Biochemist: This site on the abasic site processing protein from Legionella mixes greasy loop residues with lysines and arginines. How does an 80-residue minibinder cover the nonpolar patches while satisfying the charges beside them?

The target sequence: MCGRFSVDTDIEKLKQQFEVTTVEPLPQSRNVAPTEAALCLIPTEEGLKAVQMRWGIVPWYAKSKKSMLLINARAEQAAEKPAFKQAIKYRRCLLIMNGFFEWQHHPKDNKTVKQPYYIHQKDNALLAVAAIWERFEPEPDLIIPSCCLLTTSPNELVSQLHDRMPWFLNETQQAKWLSPAPFSTEEVSNLLHQPQSVELVCHPVTPKMNSALYKGDDCIEVLPTDASMTE

The starting binder: MTFEEFKNSDLMEKLGELNERALKMLDKEVRLEFVYGYMQAYKKHNPDATDDELVADTKELLREGMGLDDDSISEDVYLN

Backbone model:
Amino acid sequence: MCGRFSVDTDIEKLKQQFEVTTVEPLPQSRNVAPTEAALCLIPTEEGLKAVQMRWGIVPWYAKSKKSMLLINARAEQAAEKPAFKQAIKYRRCLLIMNGFFEWQHHPKDNKTVKQPYYIHQKDNALLAVAAIWERFEPEPDLIIPSCCLLTTSPNELVSQLHDRMPWFLNETQQAKWLSPAPFSTEEVSNLLHQPQSVELVCHPVTPKMNSALYKGDDCIEVLPTDASMTE
Amino acid sequence: MTFEEFKNSDLMEKLGELNERALKMLDKEVRLEFVYGYMQAYKKHNPDATDDELVADTKELLREGMGLDDDSISEDVYLN
């Protein structure tokens, strides 16, 4: 589903768009992959706080200090899943991104070619994704705050690339999602039935970013137009 | 069901291709512990669940939660 995104922002833009009150050092990556730092907003008594979280949660039932990580949760089902139920109820947050990546597959010279596209808001505003978080405590004095984003059915643009899309929240939905009241299946369903109001655009980008280790500035740049693989 | 009974069962094999893709990313024992833990948690909330229901729900978790059907996830993501 969503496995790569970009976060490249500063304190001024965050305060303009989200009214954050406390900001920890911001993660900066044009190619954020699972296990890497994501920018999250959490509600606190002092207001909205921007923090780094590891992208990928260890479920509460995992016994090993090394575990498989959960990076996505389907919004339609998450409140009923043992892996996500408690975090949906008590540990909701926003995951902030500038945009995300999805891949188009098409044949070329008897091979399947994977063309990455960067998807972002038309006005370049930051995107806020419904997310959940867990405290991973592999040792008594080590706490790793970790997050998992929620997904929904794609809109028309994203559906050309993938069958899932991050669940983007508007300002009203953000306030409800971050409220202190516990959420169950009903609360999630009520928000999920509201239409998403994002205006997304996309363009092809360099296949170099297919490697999660590639962090070049050109990860989000428009690929030259002679890339005929988009059809 | 105990962890030893789980290891001797066919539940991991029934995950098929998803099991194989997850296995190349992680140590076998870690994979066994993760799947066992999830299936135990699922049965706690669904005590009458059949093996087929356990397998189906676990496949959905692996596809969606870990992004195993997504080309955005490369092998180098989990090598730490």
């Amino acid at each position: 589903m969503c496995g790569r995104f970009s976060v490249d922002t500063d304190i001024e833009k965050l305060k303009q768009q989200f009214e954050v009150t406390t900001v920890e050092p911001l993660p900066q990556s044009r190619n954020v992959a699972p296990t890497e730092a994501a920018l999250c907003l959490i509600p606190t008594e002092e207001g909205l706080k921007a923090v780094q979280m590891r992208w990928g949660i260890v479920p509460w039932y995992a016994k090993s200090k090394k575990s498989m990580l959960l990076i996505n949760a389907r919004a339609e089902q998450a409140a009923e899943k043992p892996a996500f139920k408690q975090a949906i109820k008590y540990r909701r947050c926003l995951l902030i991104m500038n945009g995300f990546f999805e891949w188009q597959h098409h044949p070329k010279d008897n091979k399947t070619v994977k063309q990455p596209y960067y998807i972002h808001q038309k006005d370049n505003a930051l995107l806020a994704v419904a997310a959940i978080w867990e405290r991973f405590e592999p040792e008594p004095d080590l706490i790793i705050p970790s997050c998992c984003l929620l997904t929904t059915s794609p809109n028309e643009l994203v559906s050309q690339l993938h069958d899932r899309m991050p669940w983007f929240l508007n300002e009203t939905q953000q306030a409800k999602w971050l409220s202190p009241a516990p959420f169950s299946t009903e609360e999630v369903s009520n928000l999920l039935h509201q239409p998403q109001s994002v205006e997304l655009v996309c363009h092809p980008v360099t296949p170099k970013m297919n490697s999660a280790l590639y962090k070049g500035d050109d990860c989000i740049e428009v690929l030259p137009t002679d890339a005929s693989m988009t059809e | 069901m105990t962890f030893e009974e789980f290891k001797n069962s066919d539940l991991m094999e029934k995950l098929g291709e998803l099991n194989e893709r997850a296995l190349k990313m992680l140590d076998k024992e870690v994979r066994l512990e993760f799947v066992y833990g999830y299936m135990q948690a699922y049965k706690k909330h669904n005590p009458d669940a059949t093996d087929d229901e356990l397998v189906a729900d676990t496949k959905e978790l692996l596809r969606e939660g870990m992004g195993l059907d997504d080309d955005s996830i490369s092998e180098d993501v989990y090598l730490n």

Structural biologist: It starts with two helices and nearby loops laid across the site. Nothing here is measured in a lab: the structures are predicted, and each effect is judged from the computed interface.

Biochemist: Each round builds on the best design so far. Does isoleucine in place of Asp76 make a better or a worse binder?

Structural biologist: A worse one, by prediction. This loop aspartate hydrogen-bonds to the target's Ser211 and rests against Leu213. Isoleucine cannot make that bond, which may explain why the variant has no reliable placement. Asp76 stays.

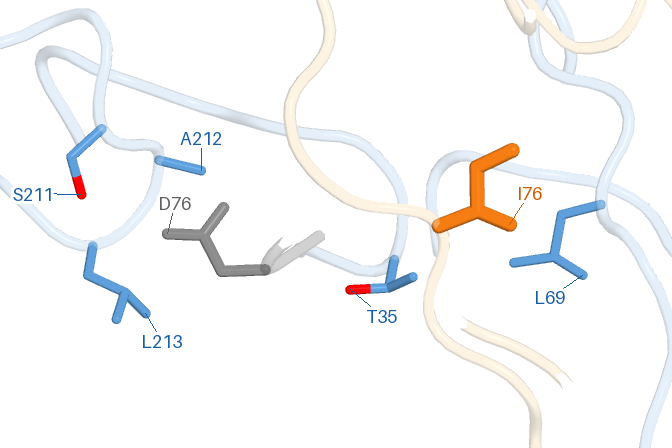
Isoleucine in place of Asp76, overlaid on the earlier pose, with the old side chain gray, the new one orange and target residues, including Ser211 and Leu213, blue. Here and below, any dashes link polar atoms that lie close in one sampled model; the text goes by what most predictions agree on, which may be fewer bonds.

Biochemist: How does binding shift, if at all, with glycine in place of Leu26?

Structural biologist: Predicted binding hardly shifts. The loop leucine lies against the target's Met68, whereas glycine has no steady partner, and binder Asp76 also leaves target Leu213. The leucine seems dispensable, but with nothing gained, the starting design stands.

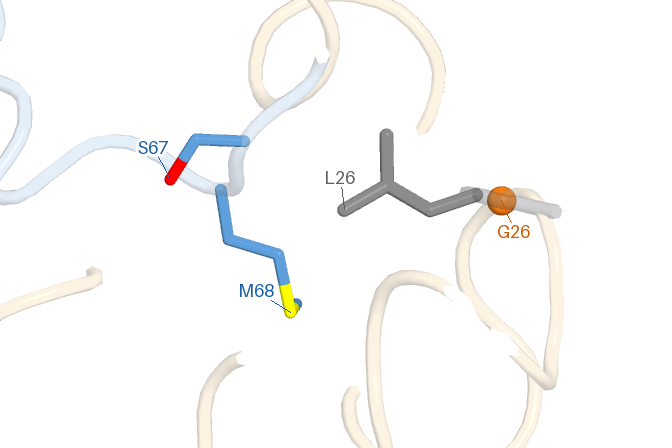
Glycine in place of Leu26, near target Ser67 and Met68.

Biochemist: Suppose we put tryptophan in place of Asp70 and tyrosine in place of Ser74. What happens?

Structural biologist: Binding is expected to weaken. In the binder's loop, Asp70 touches target Met1 and sits near the like-charged Glu102, while Ser74 grazes target Arg4, Asn210 and Ala212. The variant cannot be placed with confidence. Two aromatic rings may crowd this loop, though neither can be blamed alone, and both are dropped.

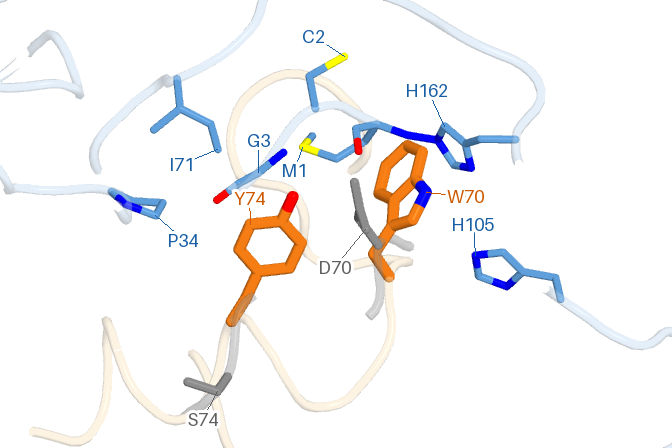
Tryptophan in place of Asp70 and tyrosine in place of Ser74, with target Met1, Gly3, Pro34 and His162.

Biochemist: Does tyrosine in place of Leu61 help or hurt?

Structural biologist: It hurts in the prediction. From its helix, Leu61 nestles against the target's Leu70 and Phe84. With tyrosine the binding geometry is uncertain; perhaps a rigid ring with a polar tip fits that greasy patch poorly. Leucine is kept.

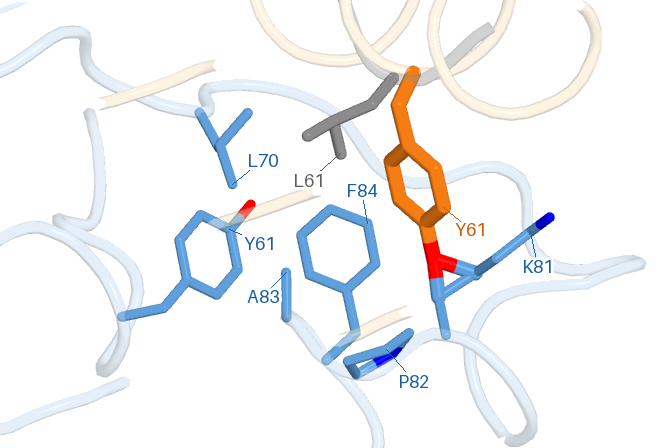
Tyrosine in place of Leu61, with target Leu70, Ala83 and Phe84.

Biochemist: How is the interaction altered by phenylalanine in place of Tyr38 together with glutamine in place of Met66?

Structural biologist: The modelled interaction is greatly diminished. Both are helix positions, Tyr38 leaning on target Tyr61 and Met66 on target Met68. One swap removes a hydroxyl and the other makes a greasy side chain polar, but no trustworthy arrangement emerges and their effects cannot be separated. Neither is retained.

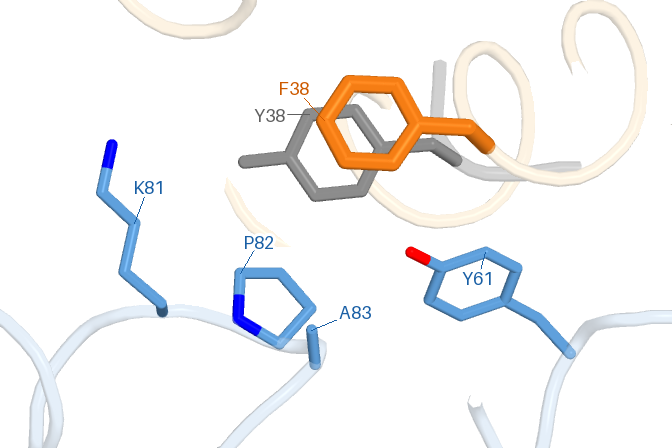
Phenylalanine in place of Tyr38, overlaid on the earlier pose beside target Tyr61 and Pro82.

Biochemist: Is the variant with aspartate in place of His45 predicted to be the better binder?

Structural biologist: Yes, predicted better. The helix histidine touches target Pro82, whereas aspartate forms a salt bridge with target Lys85. The binder's Tyr38 and Tyr42 now meet Pro82, and its Glu60 hydrogen-bonds to target Gln77. The charge pair plausibly helps seat the helix. This becomes the best design so far.

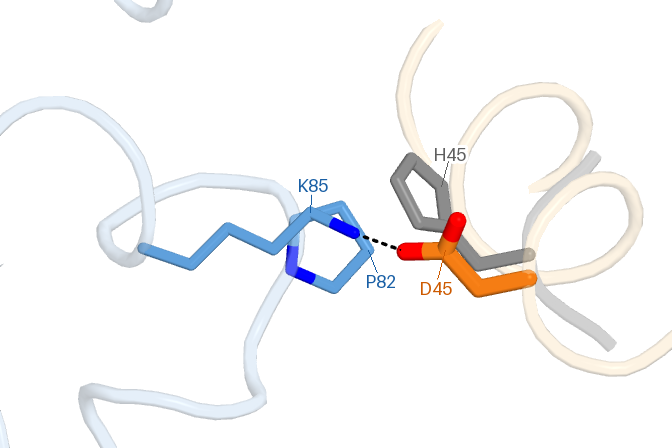
Aspartate in place of His45, with target Pro82 and Lys85.

Biochemist: On that background, does glutamate in place of Asp71 make the binder better or worse?

Structural biologist: Neither; it is predicted to stay comparable. Both acids reach from the loop to target His105 and Lys114 and pair with the lysine's charge. The hydrogen bond to His105 goes, as do contacts from binder Leu62 to target Met68 and binder Ile73 to target Gly3. The surviving salt bridge may be enough. Asp71 remains.

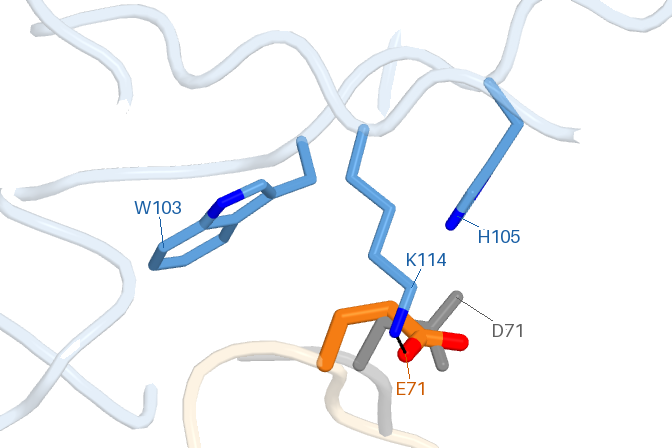
Glutamate in place of Asp71, with target Trp103, His105 and Lys114.

Biochemist: Does binding shift with arginine in place of Phe34 and glutamate in place of Asp76?

Structural biologist: Computed binding shifts sharply downward. Phe34 projects from its helix onto target Pro59, Met68 and Leu70, while Asp76 at this stage only brushes target Ala212 and Leu213. A charge in that nonpolar patch could be costly, but the swaps come together and yield no dependable structure of the complex. Both are discarded.

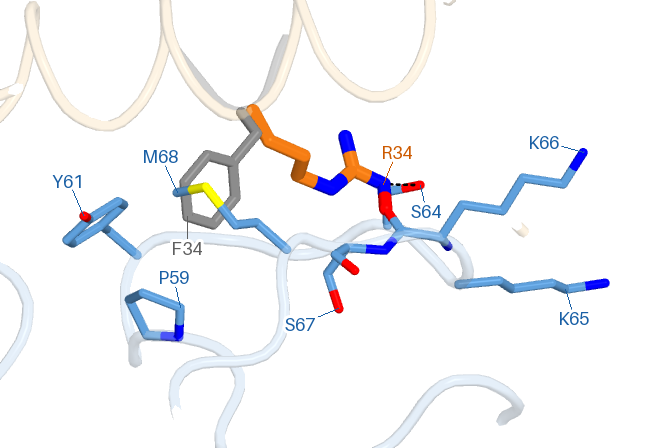
Arginine in place of Phe34, with target Pro59, Tyr61 and Met68.

Biochemist: What would happen with tyrosine in place of Arg31 and methionine in place of Ile73?

Structural biologist: Binding is predicted to improve. On the helix, Arg31 scarcely reaches target Met68, whereas tyrosine settles against it, and aromatic rings generally suit methionine. In the loop, Ile73 contacts target Met1, Gly3 and Pro34, while methionine only skims Pro34. Binder Ala41, Asp71 and Ser72 also gain contacts with target Tyr61, Trp103 and Gly3, respectively. The credit belongs to the pair, and both carry forward.

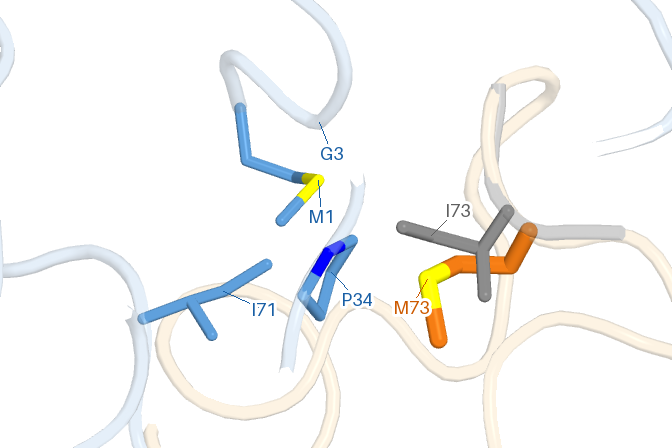
Methionine in place of Ile73, with target Met1, Gly3, Pro34 and Ile71.

Biochemist: Does alanine in place of Leu61 help or hurt?

Structural biologist: It hurts predicted binding. Alanine loses leucine's hold on target Leu70 and Phe84. Binder Tyr38 also leaves target Pro82, and binder Asp70 approaches the like-charged target Glu102. Taken with the tyrosine result, this suggests that the patch prefers a medium-sized aliphatic group, so Leu61 stays.

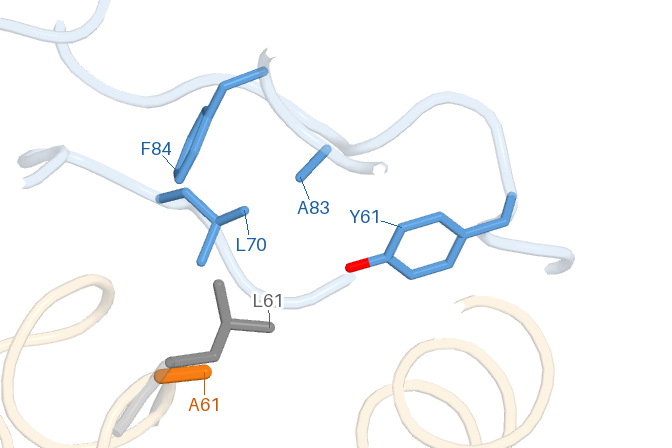
Alanine in place of Leu61, with target Leu70 and Phe84.

Biochemist: Tell me how glutamine in place of Val30, with alanine in place of Asp57, alters the interaction.

Structural biologist: It is much diminished in the model. Both sit on helices. Glutamine touches target Lys66 as valine does, but alanine gives up Asp57's packing and salt bridge with target Lys81. Binder Leu26 picks up Lys66, while binder Phe34 loses target Leu70. The missing charge pair is a plausible cause, though this round does not isolate it. Neither swap is kept.

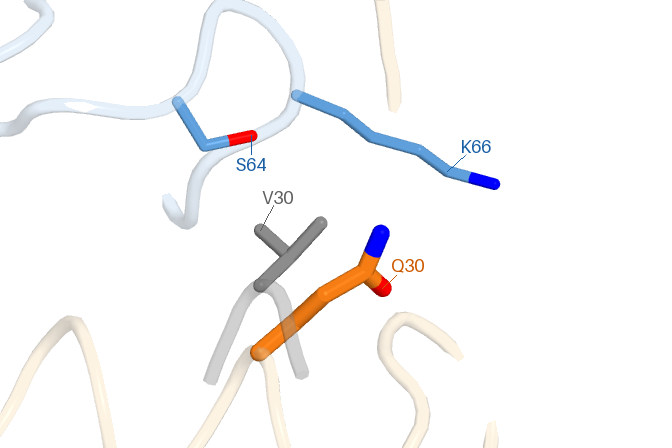
Glutamine in place of Val30, with target Ser64 and Lys66.

Biochemist: Is valine in place of Leu26 predicted to give the better binder?

Structural biologist: Yes, it is predicted better. Either loop residue lies against target Met68, and the only other change brings binder Asp70 near target Glu102, hardly an attraction. The contacts do not explain the gain, but Val26 joins the best design so far.

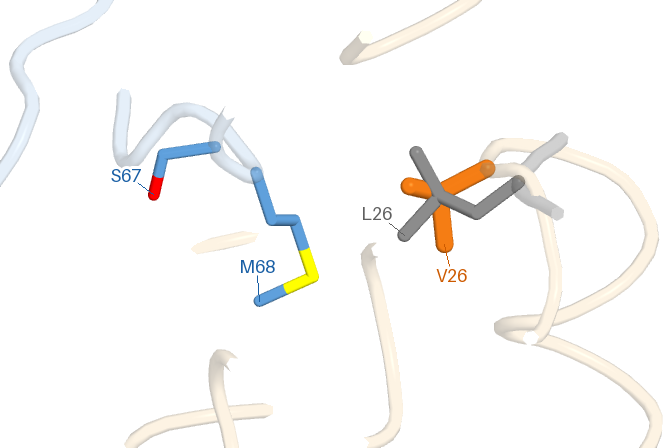
Valine in place of Leu26, with target Ser67 and Met68.

Biochemist: Is the binder better or worse with glutamate in place of Ser72?

Structural biologist: Worse, as computed. The loop serine tucks against target Gly3 and Trp103, and its backbone hydrogen-bonds to target Arg4. Glutamate trades these for packing and a salt bridge with target Lys114, while binder Asp71 stops packing against Trp103 and Lys114. Binder Met66 gains target Leu70 and binder Asp70 leaves Glu102, but apparently none of this repays the loss of a snug fit. Serine stays.

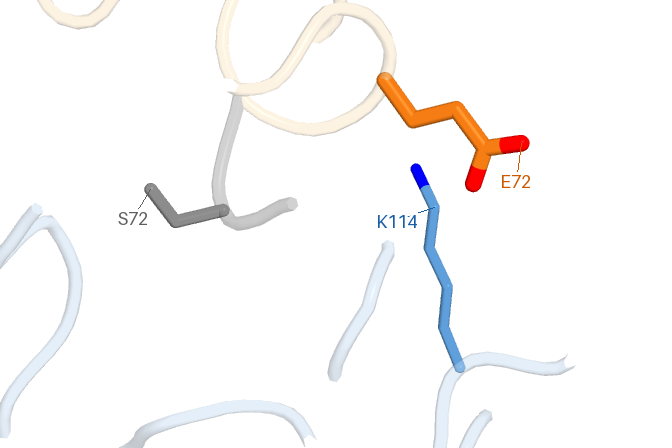
Glutamate in place of Ser72 beside target Lys114, with the old binder overlaid on the new pose.

Biochemist: Which way, if any, does binding shift with asparagine in place of Val30?

Structural biologist: Downward, in the prediction. Valine now rests on target Ser67 and Met68; asparagine instead hydrogen-bonds to target Ser64. Binder Tyr38 gains target Tyr61, and binder Tyr78 gains target Pro34 and Thr35. However, binder Glu60 loses its salt bridge to target Arg74, and binder Leu79 its backbone bond to target Leu69. Nonpolar packing seems preferable here, and valine remains.

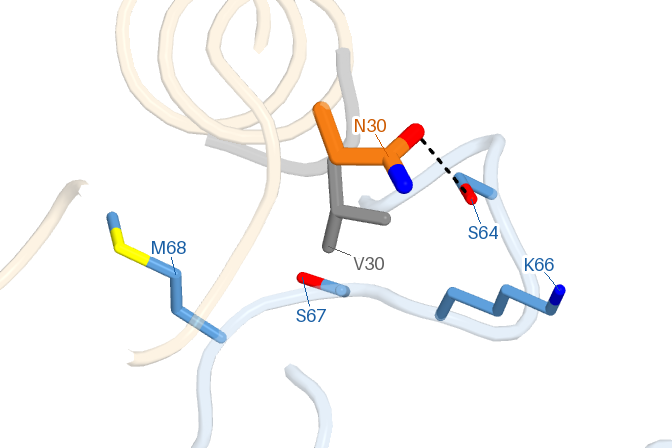
Asparagine in place of Val30, with target Ser64, Ser67 and Met68.

Biochemist: Suppose the binder has glutamine in place of Ser74. What follows?

Structural biologist: Little change is expected. Both loop residues hydrogen-bond to the backbone of target Asn210. Glutamine loses serine's bond to target Arg4 but adds packing against Asn210. Elsewhere, binder Glu33 gains a hydrogen bond to target Ser64, and binder Leu79 loses its backbone bond to target Leu69. The trades may cancel, and Ser74 is kept.

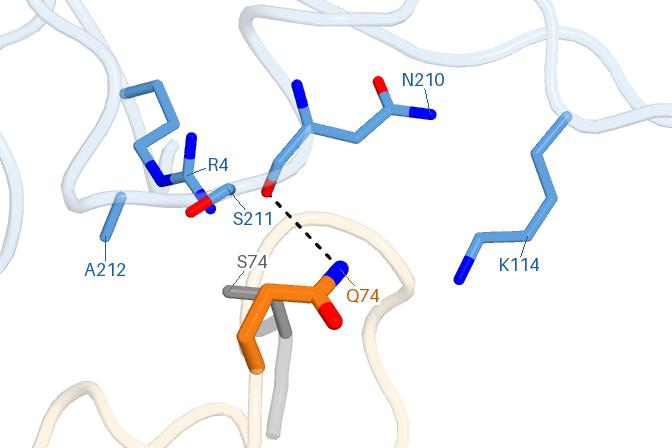
Glutamine in place of Ser74, with target Arg4 and Asn210.

Biochemist: Does glycine in place of Asp57 help or hurt?

Structural biologist: It hurts predicted binding badly. Aspartate lies against target Lys81 and pairs with its charge, while the glycine variant finds no convincing position. This fits the earlier drop involving alanine and suggests that the salt bridge matters, although glycine may also loosen the helix. Asp57 stays.

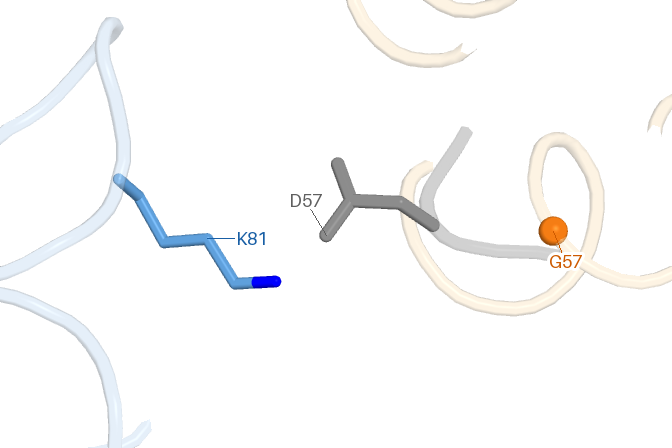
Glycine in place of Asp57, with target Lys81.

Biochemist: Which design comes out best overall?

Structural biologist: The one carrying Val26, Tyr31, Asp45 and Met73. It is predicted to be far better than the start, with a confidently modelled interface.

Its sequence: MTFEEFKNSDLMEKLGELNERALKMVDKEVYLEFVYGYMQAYKKDNPDATDDELVADTKELLREGMGLDDDSMSEDVYLN

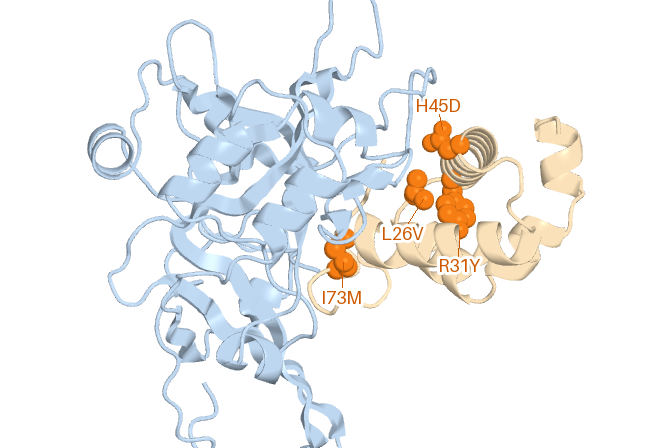
The whole final complex, with the target pale blue, the binder pale orange and side chains that differ from the start as orange spheres.

Biochemist: So what does this target want from a binder?

Structural biologist: The predictions favor helices that offer acids to its basic residues: binder Asp45 for target Lys85, Asp57 for Lys81, and Glu60 and Glu64 for Arg74. Beside these they favor well-fitted nonpolar groups, with binder Leu61 on target Phe84, and binder Val26, Val30, Tyr31, Phe34 and Met66 around target Met68. Along the binder's loop, they favor a small Ser72 against target Gly3 and Trp103, either acid at position 71 near target Lys114, and Asp76 hydrogen-bonding to target Ser211.

They argue against removing the binder's acid at 57, putting alanine or tyrosine at 61, making 30 polar, or making 76 greasy. Paired swaps also caution, less directly, against charge at 34 and large rings at 70 and 74. A new salt bridge is favored where the surrounding packing holds, as at 45, and disfavored where it displaces a close fit, as at 72.